# Side-chain chemistry in a minibinder for a KIX domain

A largely helical protein surface that mixes hydrophobic and charged residues poses two problems at once. A binder has to cover the nonpolar patches with side chains of matching shape, while finding partners for the polar groups it takes out of water. Here that surface belonged to a KIX domain-containing protein from Diploscapter pachys, and the binder was a helical miniprotein of 78 residues.

Target sequence: MDYDNEIEYVHQIFCDLYMYEFPNPEPSKFEFEKDWHDFIGDQTRSHMACRILVQIFPRPIFRATCDPRIKDLFRFVRHVERQIFEMADDLEDYFHLIDEKVGEIRENLHRNASLKKLKEELKIDIP

Starting binder sequence: SREEIVRFVSEHFGLSAETVREFISLAEELIRRAPTDEEGERLKREMRRVLDSRGISISDEVLDLLMFVIAFRIDNHQ

In silico complex, binder last:
Amino acid sequence: MDYDNEIEYVHQIFCDLYMYEFPNPEPSKFEFEKDWHDFIGDQTRSHMACRILVQIFPRPIFRATCDPRIKDLFRFVRHVERQIFEMADDLEDYFHLIDEKVGEIRENLHRNASLKKLKEELKIDIP
Amino acid sequence: SREEIVRFVSEHFGLSAETVREFISLAEELIRRAPTDEEGERLKREMRRVLDSRGISISDEVLDLLMFVIAFRIDNHQ
Repeated sequence: MDYDNEIEYVHQIFCDLYMYEFPNPEPSKFEFEKDWHDFIGDQTRSHMACRILVQIFPRPIFRATCDPRIKDLFRFVRHVERQIFEMADDLEDYFHLIDEKVGEIRENLHRNASLKKLKEELKIDIP
Repeated sequence: SREEIVRFVSEHFGLSAETVREFISLAEELIRRAPTDEEGERLKREMRRVLDSRGISISDEVLDLLMFVIAFRIDNHQ
């Protein structure tokens, strides 16, 4: 099996599972919506949240499957996306901040101490 | 519902509804209690045996994902 095709297949199914649980992004808490918010749809926001998700949990493991911590991970990712949505100055900044978050998570997963801390914050048992 | 789980899994993995229902039946009792690593591996071997008998070949990683999706969807309907 082509390794890149299998990874893309796995990520797509995982993203569809996330979107089944949370079909809509978390609504902004700001009283005043920024003008650029009108130029991005809910589906695009949910896709960006999913980009963050697959960096944290790129390969689901059956062992932790009955654990509510997976829903907590989904909620965390959804919340992180909302924070970026609220923080960004425009649509370009939004995508840039998402890319930065994805890269930050990738770097942290390369260090055991950072990964252990992330597991504890998310209450997920990673083998 | 159970039929929503069957439809989701059948569509995403290209498996018949009957095959998916069998996998759900195999997994339900195990998921109700926190399975050990050995119990998970036994379920995986059982599911692989069913796939082999029906001429379906998928990688271990796709099988792991299939098991995860089934367990996740069962757990969410409790």

All structures and binding effects described here were computed, and none was measured.

In the starting model, the binder's helix 4 lay across target residues including V10, I13, F14, L17 and F62, while its helix 1 met the target around D16. Every mutation was made in the binder, and each mutant was built from the running best and compared with it.

## E to K at position 61, M to R at position 67, R to E at position 73

This mutant was a poorer predicted binder and was set aside. On binder helix 4, E61 had formed a salt bridge with target R59 while lying near the like-charged E6. M67 had rested on target F62, and R73 had hydrogen-bonded to target Y20. Reversing two charges and adding another beside an aromatic ring may have been too disruptive, but the mutant could not be placed reliably on the target.

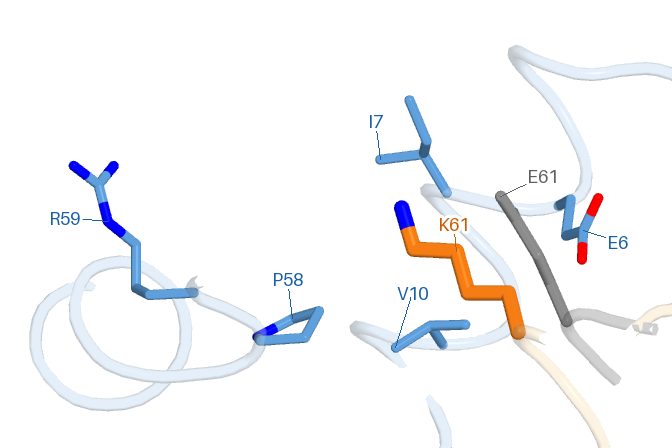
E to K at position 61 is shown with target E6, V10 and R59, with the old side chain gray, the new one orange and target residues blue. Each close-up shows one of several predicted models, with close polar atoms joined by dashes; some don't hold up in repeat predictions, and the text doesn't count them.

## E to D at position 4, M to F at position 67

The pair was predicted to be neutral and was not kept. Either acid at binder position 4 only grazed target Y20. The new F67 lay against target T65, whereas methionine had met F62. Binder D64 picked up F62 as binder L43 let go of it, suggesting a reshuffle without net gain.

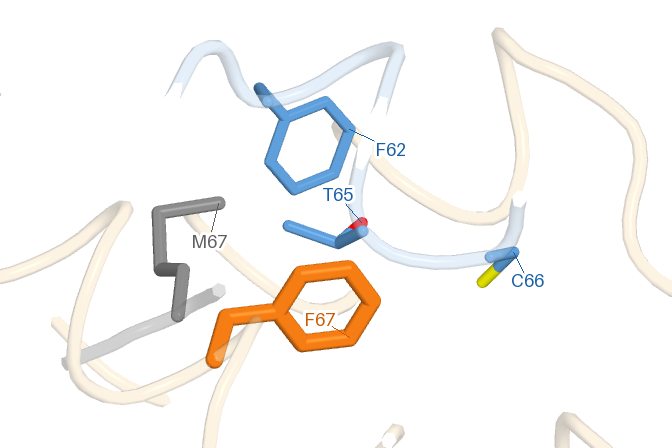
M to F at position 67 is shown with target F62, T65 and C66.

## D to R at position 37, F to V at position 68, R to E at position 73

The mutant ranked lower, with no dependable model of the complex. Binder F68 had nestled among target residues including F14, L17, F57, P60 and I61, a space that valine would probably underfill. Arginine at position 37, in helix 3, would also replace a salt bridge to target R63 with like charges. Any of the mutations could have contributed.

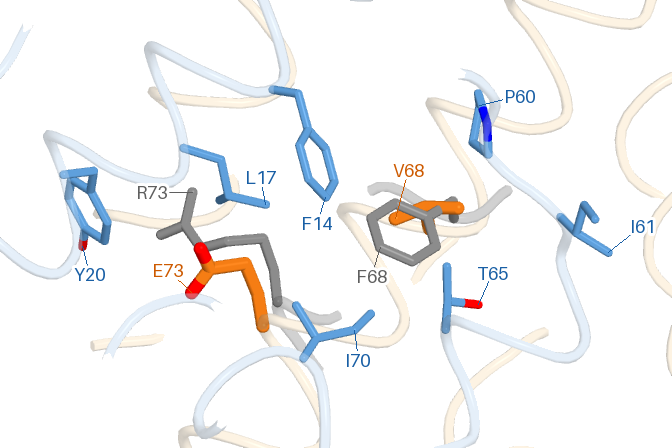
F to V at position 68 and R to E at position 73 are shown with target F14, L17, Y20 and I61.

## L to A at position 65, M to Q at position 67, F to Y at position 68

Together these were predicted to be deleterious, and the binding geometry became uncertain. Binder L65 had covered target V10 and I13, which alanine would struggle to reach. Glutamine and tyrosine brought polar groups to hydrophobic contacts, where shedding water is costly without a replacement hydrogen bond.

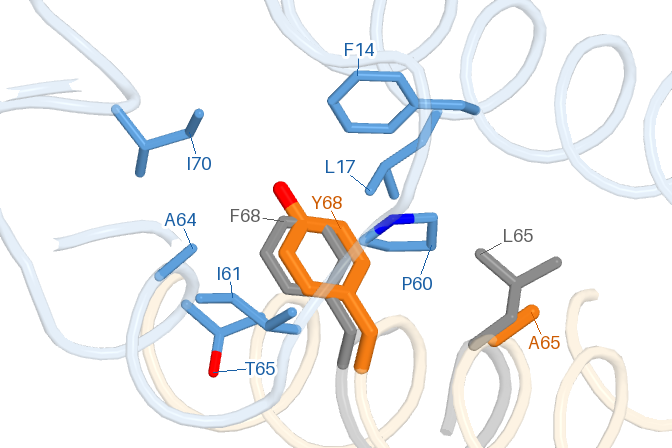
F to Y at position 68 and L to A at position 65 are shown with target F14, L17, P60 and I61.

## D to N at position 37, A to F at position 71

The ranking was essentially unchanged, so the starting design remained the running best. Binder N37 still touched target R63, although an amide cannot form a salt bridge. Binder F71 kept alanine's contact with target T65 but not with F62. Apparently the salt bridge was dispensable in this combination, and the ring could be accommodated.

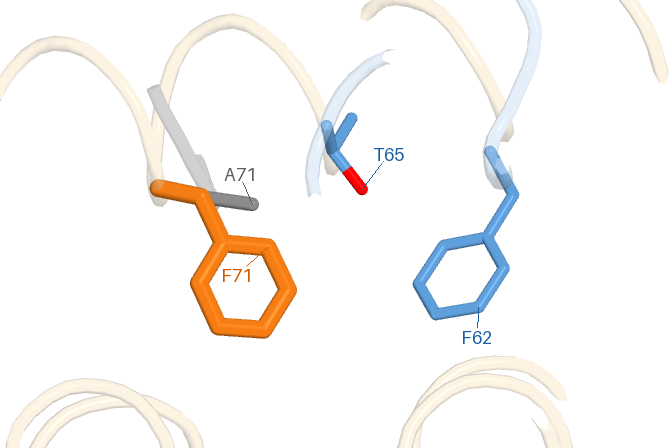
A to F at position 71 is shown with target F62 and T65.

## F to Y at position 8, F to L at position 68, F to M at position 72

A poorer predicted binder resulted, with no trustworthy placement. Binder F8, in helix 1, had lain against target D16 and L17, and binder F72 against L17, I70 and F74. Leucine and methionine preserved hydrophobicity but removed two rings from helix 4. Shape may therefore have mattered, though no mutation was isolated.

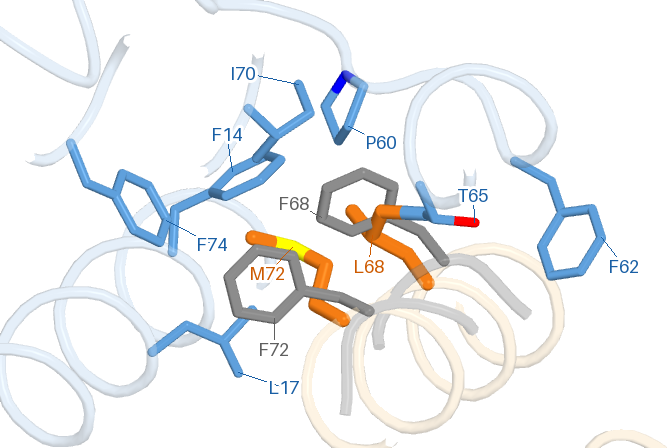
F to L at position 68 and F to M at position 72 are shown with target F14, L17, I70 and F74.

## G to A at position 40, L to K at position 65, F to V at position 72

This combination ranked lower and gave no clear binding mode. Binder G40, in helix 3, had only brushed target F62. Likelier problems were the charge of lysine beside target V10 and I13, and the short reach of valine toward target F74.

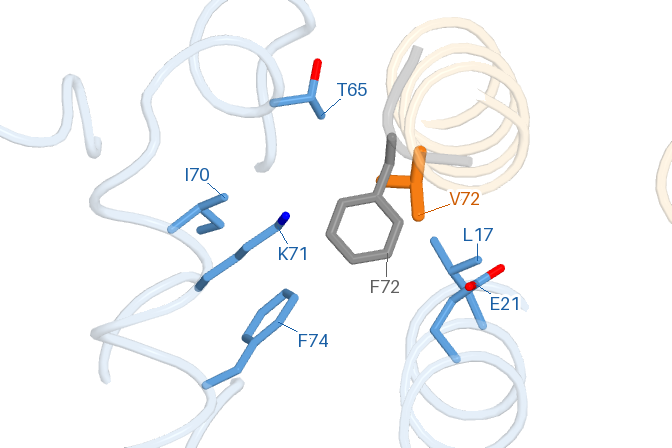
F to V at position 72 is shown with target L17, I70 and F74.

## L to Y at position 65, F to N at position 72

The prediction was again deleterious, leaving the binder's orientation unresolved. Tyrosine may have been too bulky or polar for leucine's place against target V10 and I13. The small, polar asparagine would poorly replace a ring that had met target L17, I70 and F74.

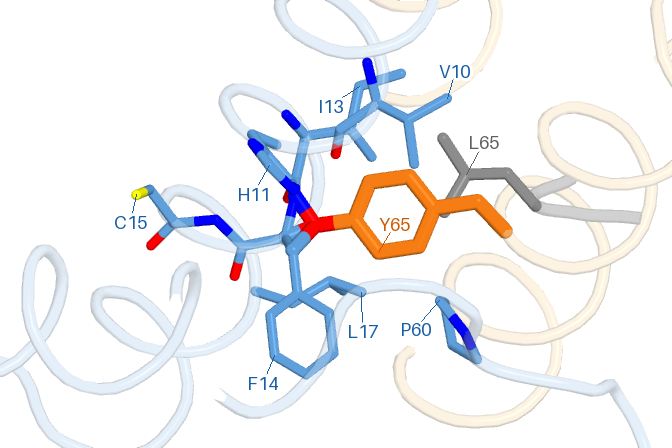
L to Y at position 65 is shown with target V10, I13 and F14.

## H to W at position 12, M to F at position 67

This mutant was a poorer predicted binder and could not be positioned with confidence. Binder H12, in helix 1, had touched target I13 and made hydrogen bonds involving Y9 and D16. Because F67 had already appeared in a neutral mutant, suspicion fell on the large, rigid tryptophan, although it was not tested alone.

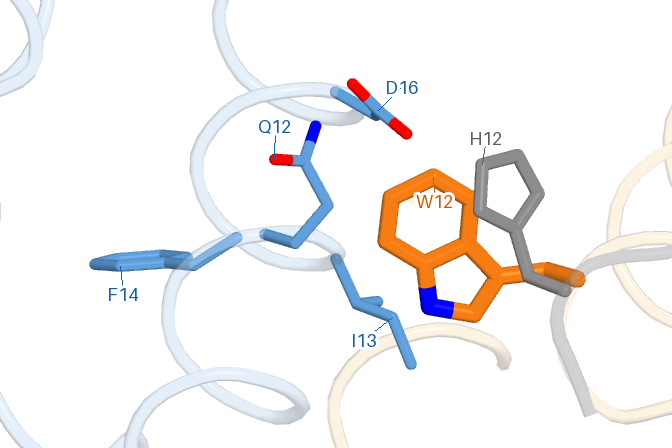
H to W at position 12 is shown with target Q12, I13 and D16, with the mutant laid onto the earlier design's pose.

## F to Y at position 8, D to E at position 64

The mutant ranked far higher and became the running best. Binder Y8 kept the ring contact with target L17, added Y20, and hydrogen-bonded to the backbone of D16 and L17. On helix 4, D64 had made no consistent contact, whereas the longer E64 lay against target I61 and hydrogen-bonded to the backbone of F62.

Both mutations thus found backbone partners, plausibly outweighing the contacts that binder H12 lost with target Y9 and I13. Their separate shares were unknown.

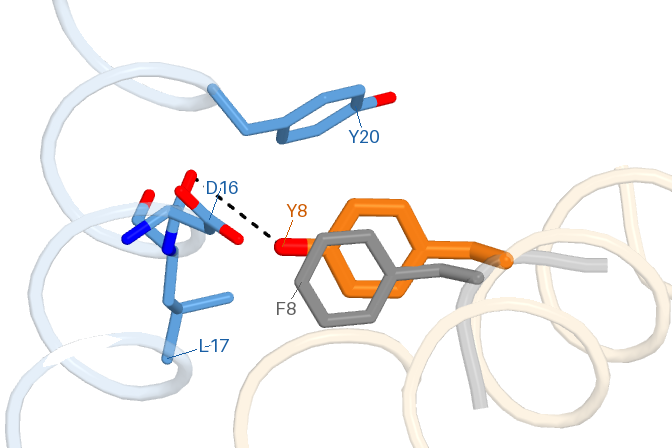
F to Y at position 8 is shown with target D16, L17 and Y20.

## D to P at position 37, E to I at position 61, D to Y at position 75

These mutations were predicted to be strongly deleterious, and no credible complex emerged. Binder D37 and E61 had been near target R63 and R59, while D75 had scarcely reached target T65. Removing three acids changed the binder's charge considerably, and proline may have disturbed helix 3.

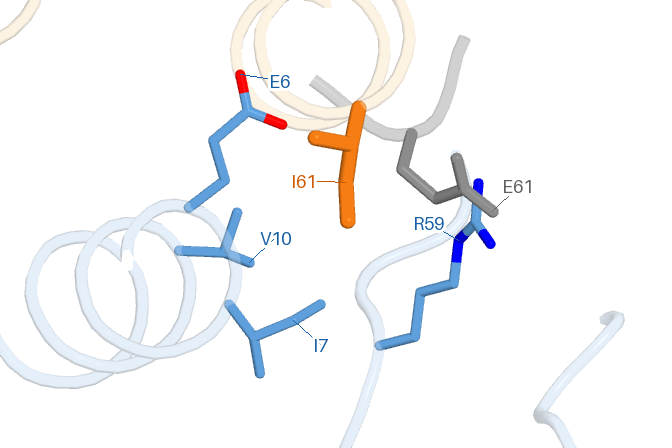
E to I at position 61 is shown with target E6, V10 and R59.

## H to R at position 12, E to D at position 61

This was a better predicted binder, and both mutations were carried forward. Binder H12 had rested on target D16, whereas R12 only skimmed Y9, I13 and D16. The shorter D61 lost the salt bridge to target R59 and stayed near E6. Elsewhere, binder F72 gained target E21 and binder F68 lost target F57. These contacts did not explain the improvement.

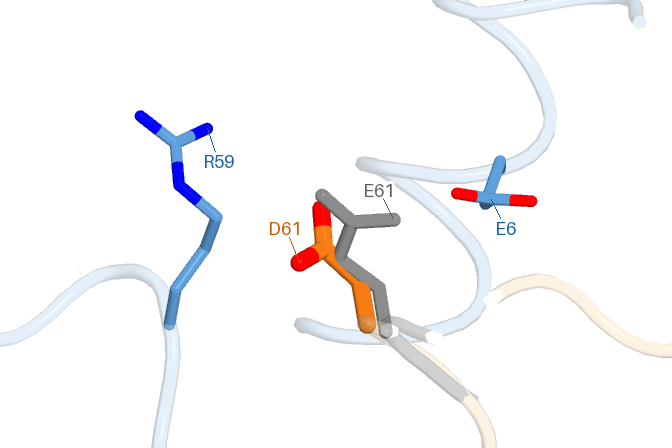
E to D at position 61 is shown with target E6 and R59.

## Y to L at position 8, F to Y at position 72

The mutant ranked far lower. Binder L8 made no lasting contact, giving up tyrosine's packing on target L17 and Y20 and its backbone hydrogen bond. Binder Y72 retained target L17, E21 and F74 but lost I70 and K71. A new salt bridge from binder R73 to target E21 apparently could not compensate.

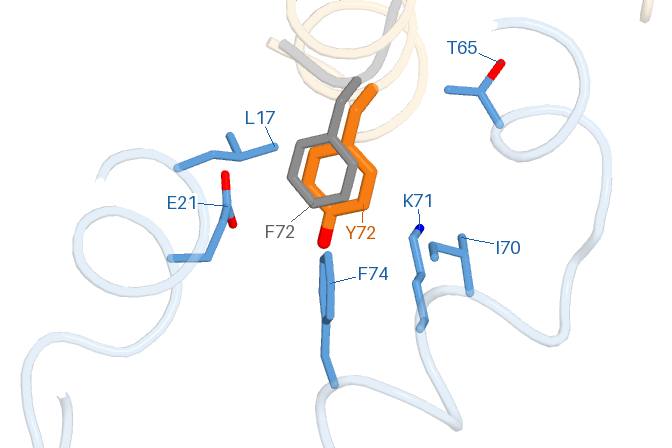
F to Y at position 72 is shown with target L17, E21, I70 and F74.

## L to A at position 43, M to L at position 47, F to L at position 72

Predicted to be beneficial, this set became the running best. In binder helix 3, A43 gave up leucine's contact with target F62, and position 47 had no regular contact before or after. Binder L72 kept target F74 and met F22, leaving L17, E21, I70 and K71.

Meanwhile, binder S1 formed a backbone-to-backbone hydrogen bond with target Y20, and binder E4 packed against Y20 and hydrogen-bonded to Q43. Binder Y8 lost its bond to the target L17 backbone. The gain may have come from this wider resettling, which could not be assigned to one mutation.

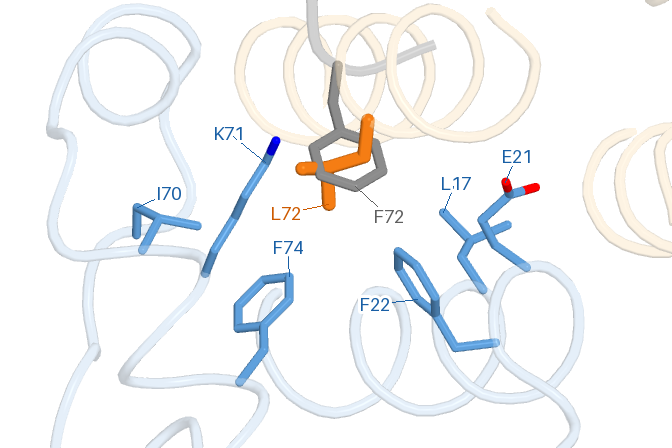
F to L at position 72 is shown with target L17, F22, I70 and F74.

## L to I at position 72, R to K at position 73

Although conservative, the pair produced a far poorer predicted binder. Binder I72 met target L17 and T65 instead of F22 and F74, and the recently gained contacts of binder S1 and E4 disappeared. Binder K73 preserved the salt bridge to target E21. Isoleucine branches closer to the backbone than leucine, which may have redirected the packing, though lysine could also have contributed.

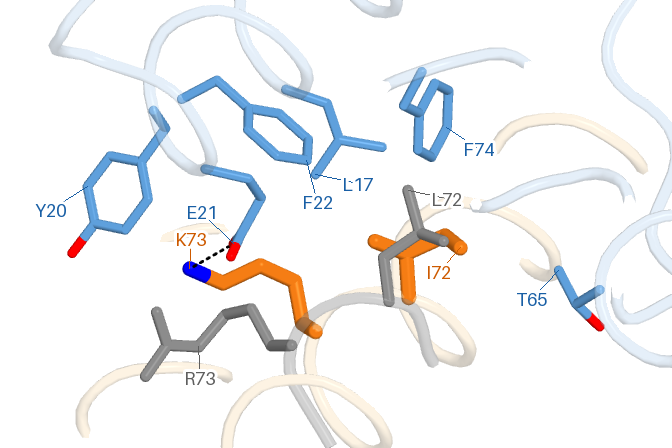
L to I at position 72 and R to K at position 73 are shown with target L17, E21, F22 and F74.

## S to F at position 59, E to D at position 64

This mutant ranked lower. In the loop before binder helix 4, F59 traded serine's hydrogen bond to target E6 for packing on E6 and Y9. Binder D64 still touched target I61 but no longer bonded to the F62 backbone. The added ring seemingly did not repay the lost hydrogen bonds.

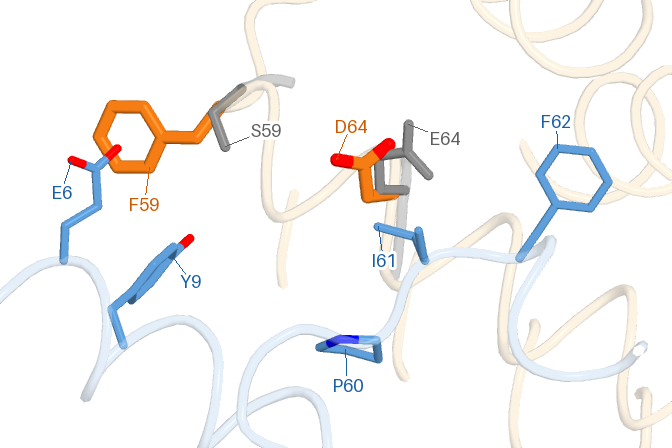
E to D at position 64 and S to F at position 59 are shown with target E6, Y9, I61 and F62.

## V to P at position 69, H to K at position 77

The predicted effect was strongly deleterious. Binder V69 had packed against target F14 and L17, whereas P69 met E21. Binder K77 did not maintain histidine's hydrogen bond to target E21. Proline lacks the backbone NH that a helix needs, so it may have distorted helix 4.

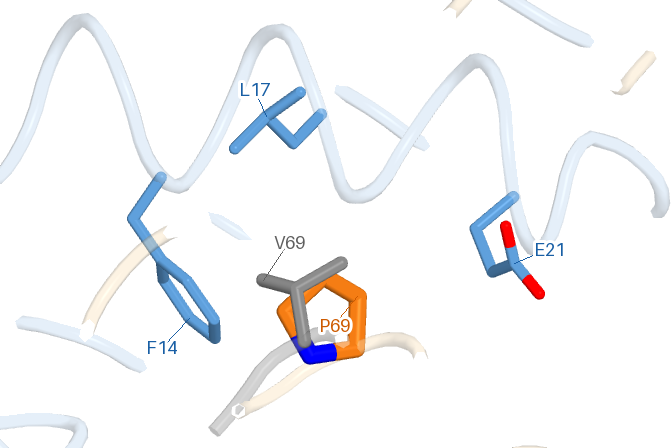
V to P at position 69 is shown with target F14, L17 and E21.

## S to G at position 59, A to I at position 71

The mutant ranked far lower and was not kept. Binder G59 lost the hydrogen bond to target E6, and binder I71 retained target T65 but not F62. Binder V69 and H77 also lost target F14 and E21, respectively. Since F71 had been tolerated in an earlier design, size alone seemed an unlikely cause. Isoleucine's branching or a looser glycine loop may have mattered more.

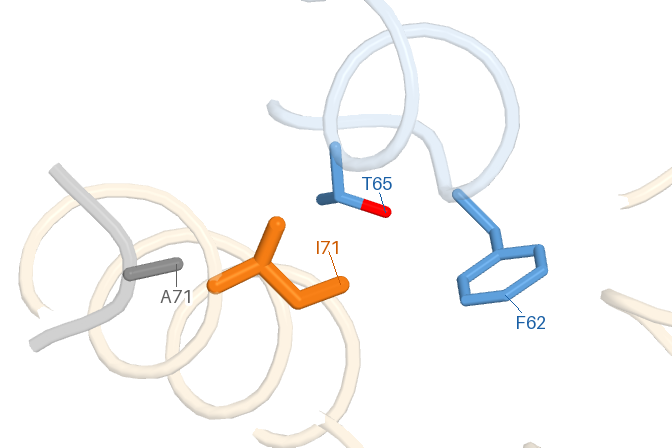
A to I at position 71 is shown with target F62 and T65.

## The final design

The overall best carried F to Y at position 8, H to R at position 12, L to A at position 43, M to L at position 47, E to D at position 61, D to E at position 64 and F to L at position 72. It was a far better predicted binder than the starting design, with a confidently modelled interface.

Final binder sequence: SREEIVRYVSERFGLSAETVREFISLAEELIRRAPTDEEGERAKRELRRVLDSRGISISDDVLELLMFVIALRIDNHQ

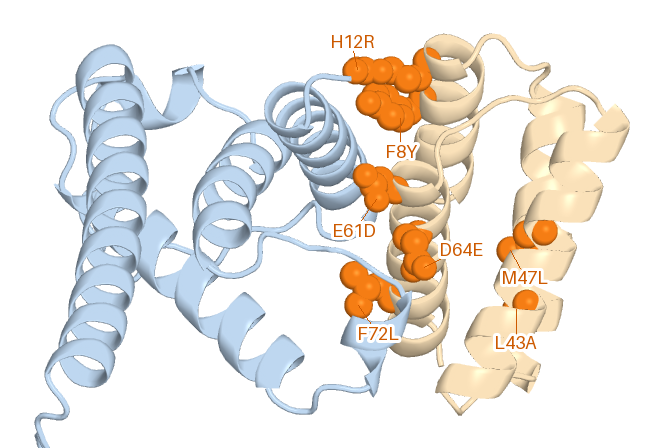
The whole final complex is shown with the target pale blue, the binder pale orange and side chains that differ from the start as orange spheres.

## What this target wants from a binder

The predictions favored a hydrophobic face on binder helix 4: L65 against target V10, I13 and F14; F68 among F14, F57, P60 and I61; V69 against F14 and L17; and L72 against F22 and F74. Binder M67 and A71 covered target F62.

Around that face, they favored polar groups able to reach partners. Binder Y8 combined ring packing with a hydrogen bond to target D16, E64 reached the target F62 backbone, and S59 bonded to target E6. Binder R12 and R73 formed salt bridges with target D16 and E21 in the final model.

They disfavored mutants that shrank or added polarity to positions 65 and 68, removed Y8 or S59, reversed the charge at 73, put isoleucine at 71 or 72, or placed proline in a helix. Because mutations always came in groups, these preferences were inferences from combinations.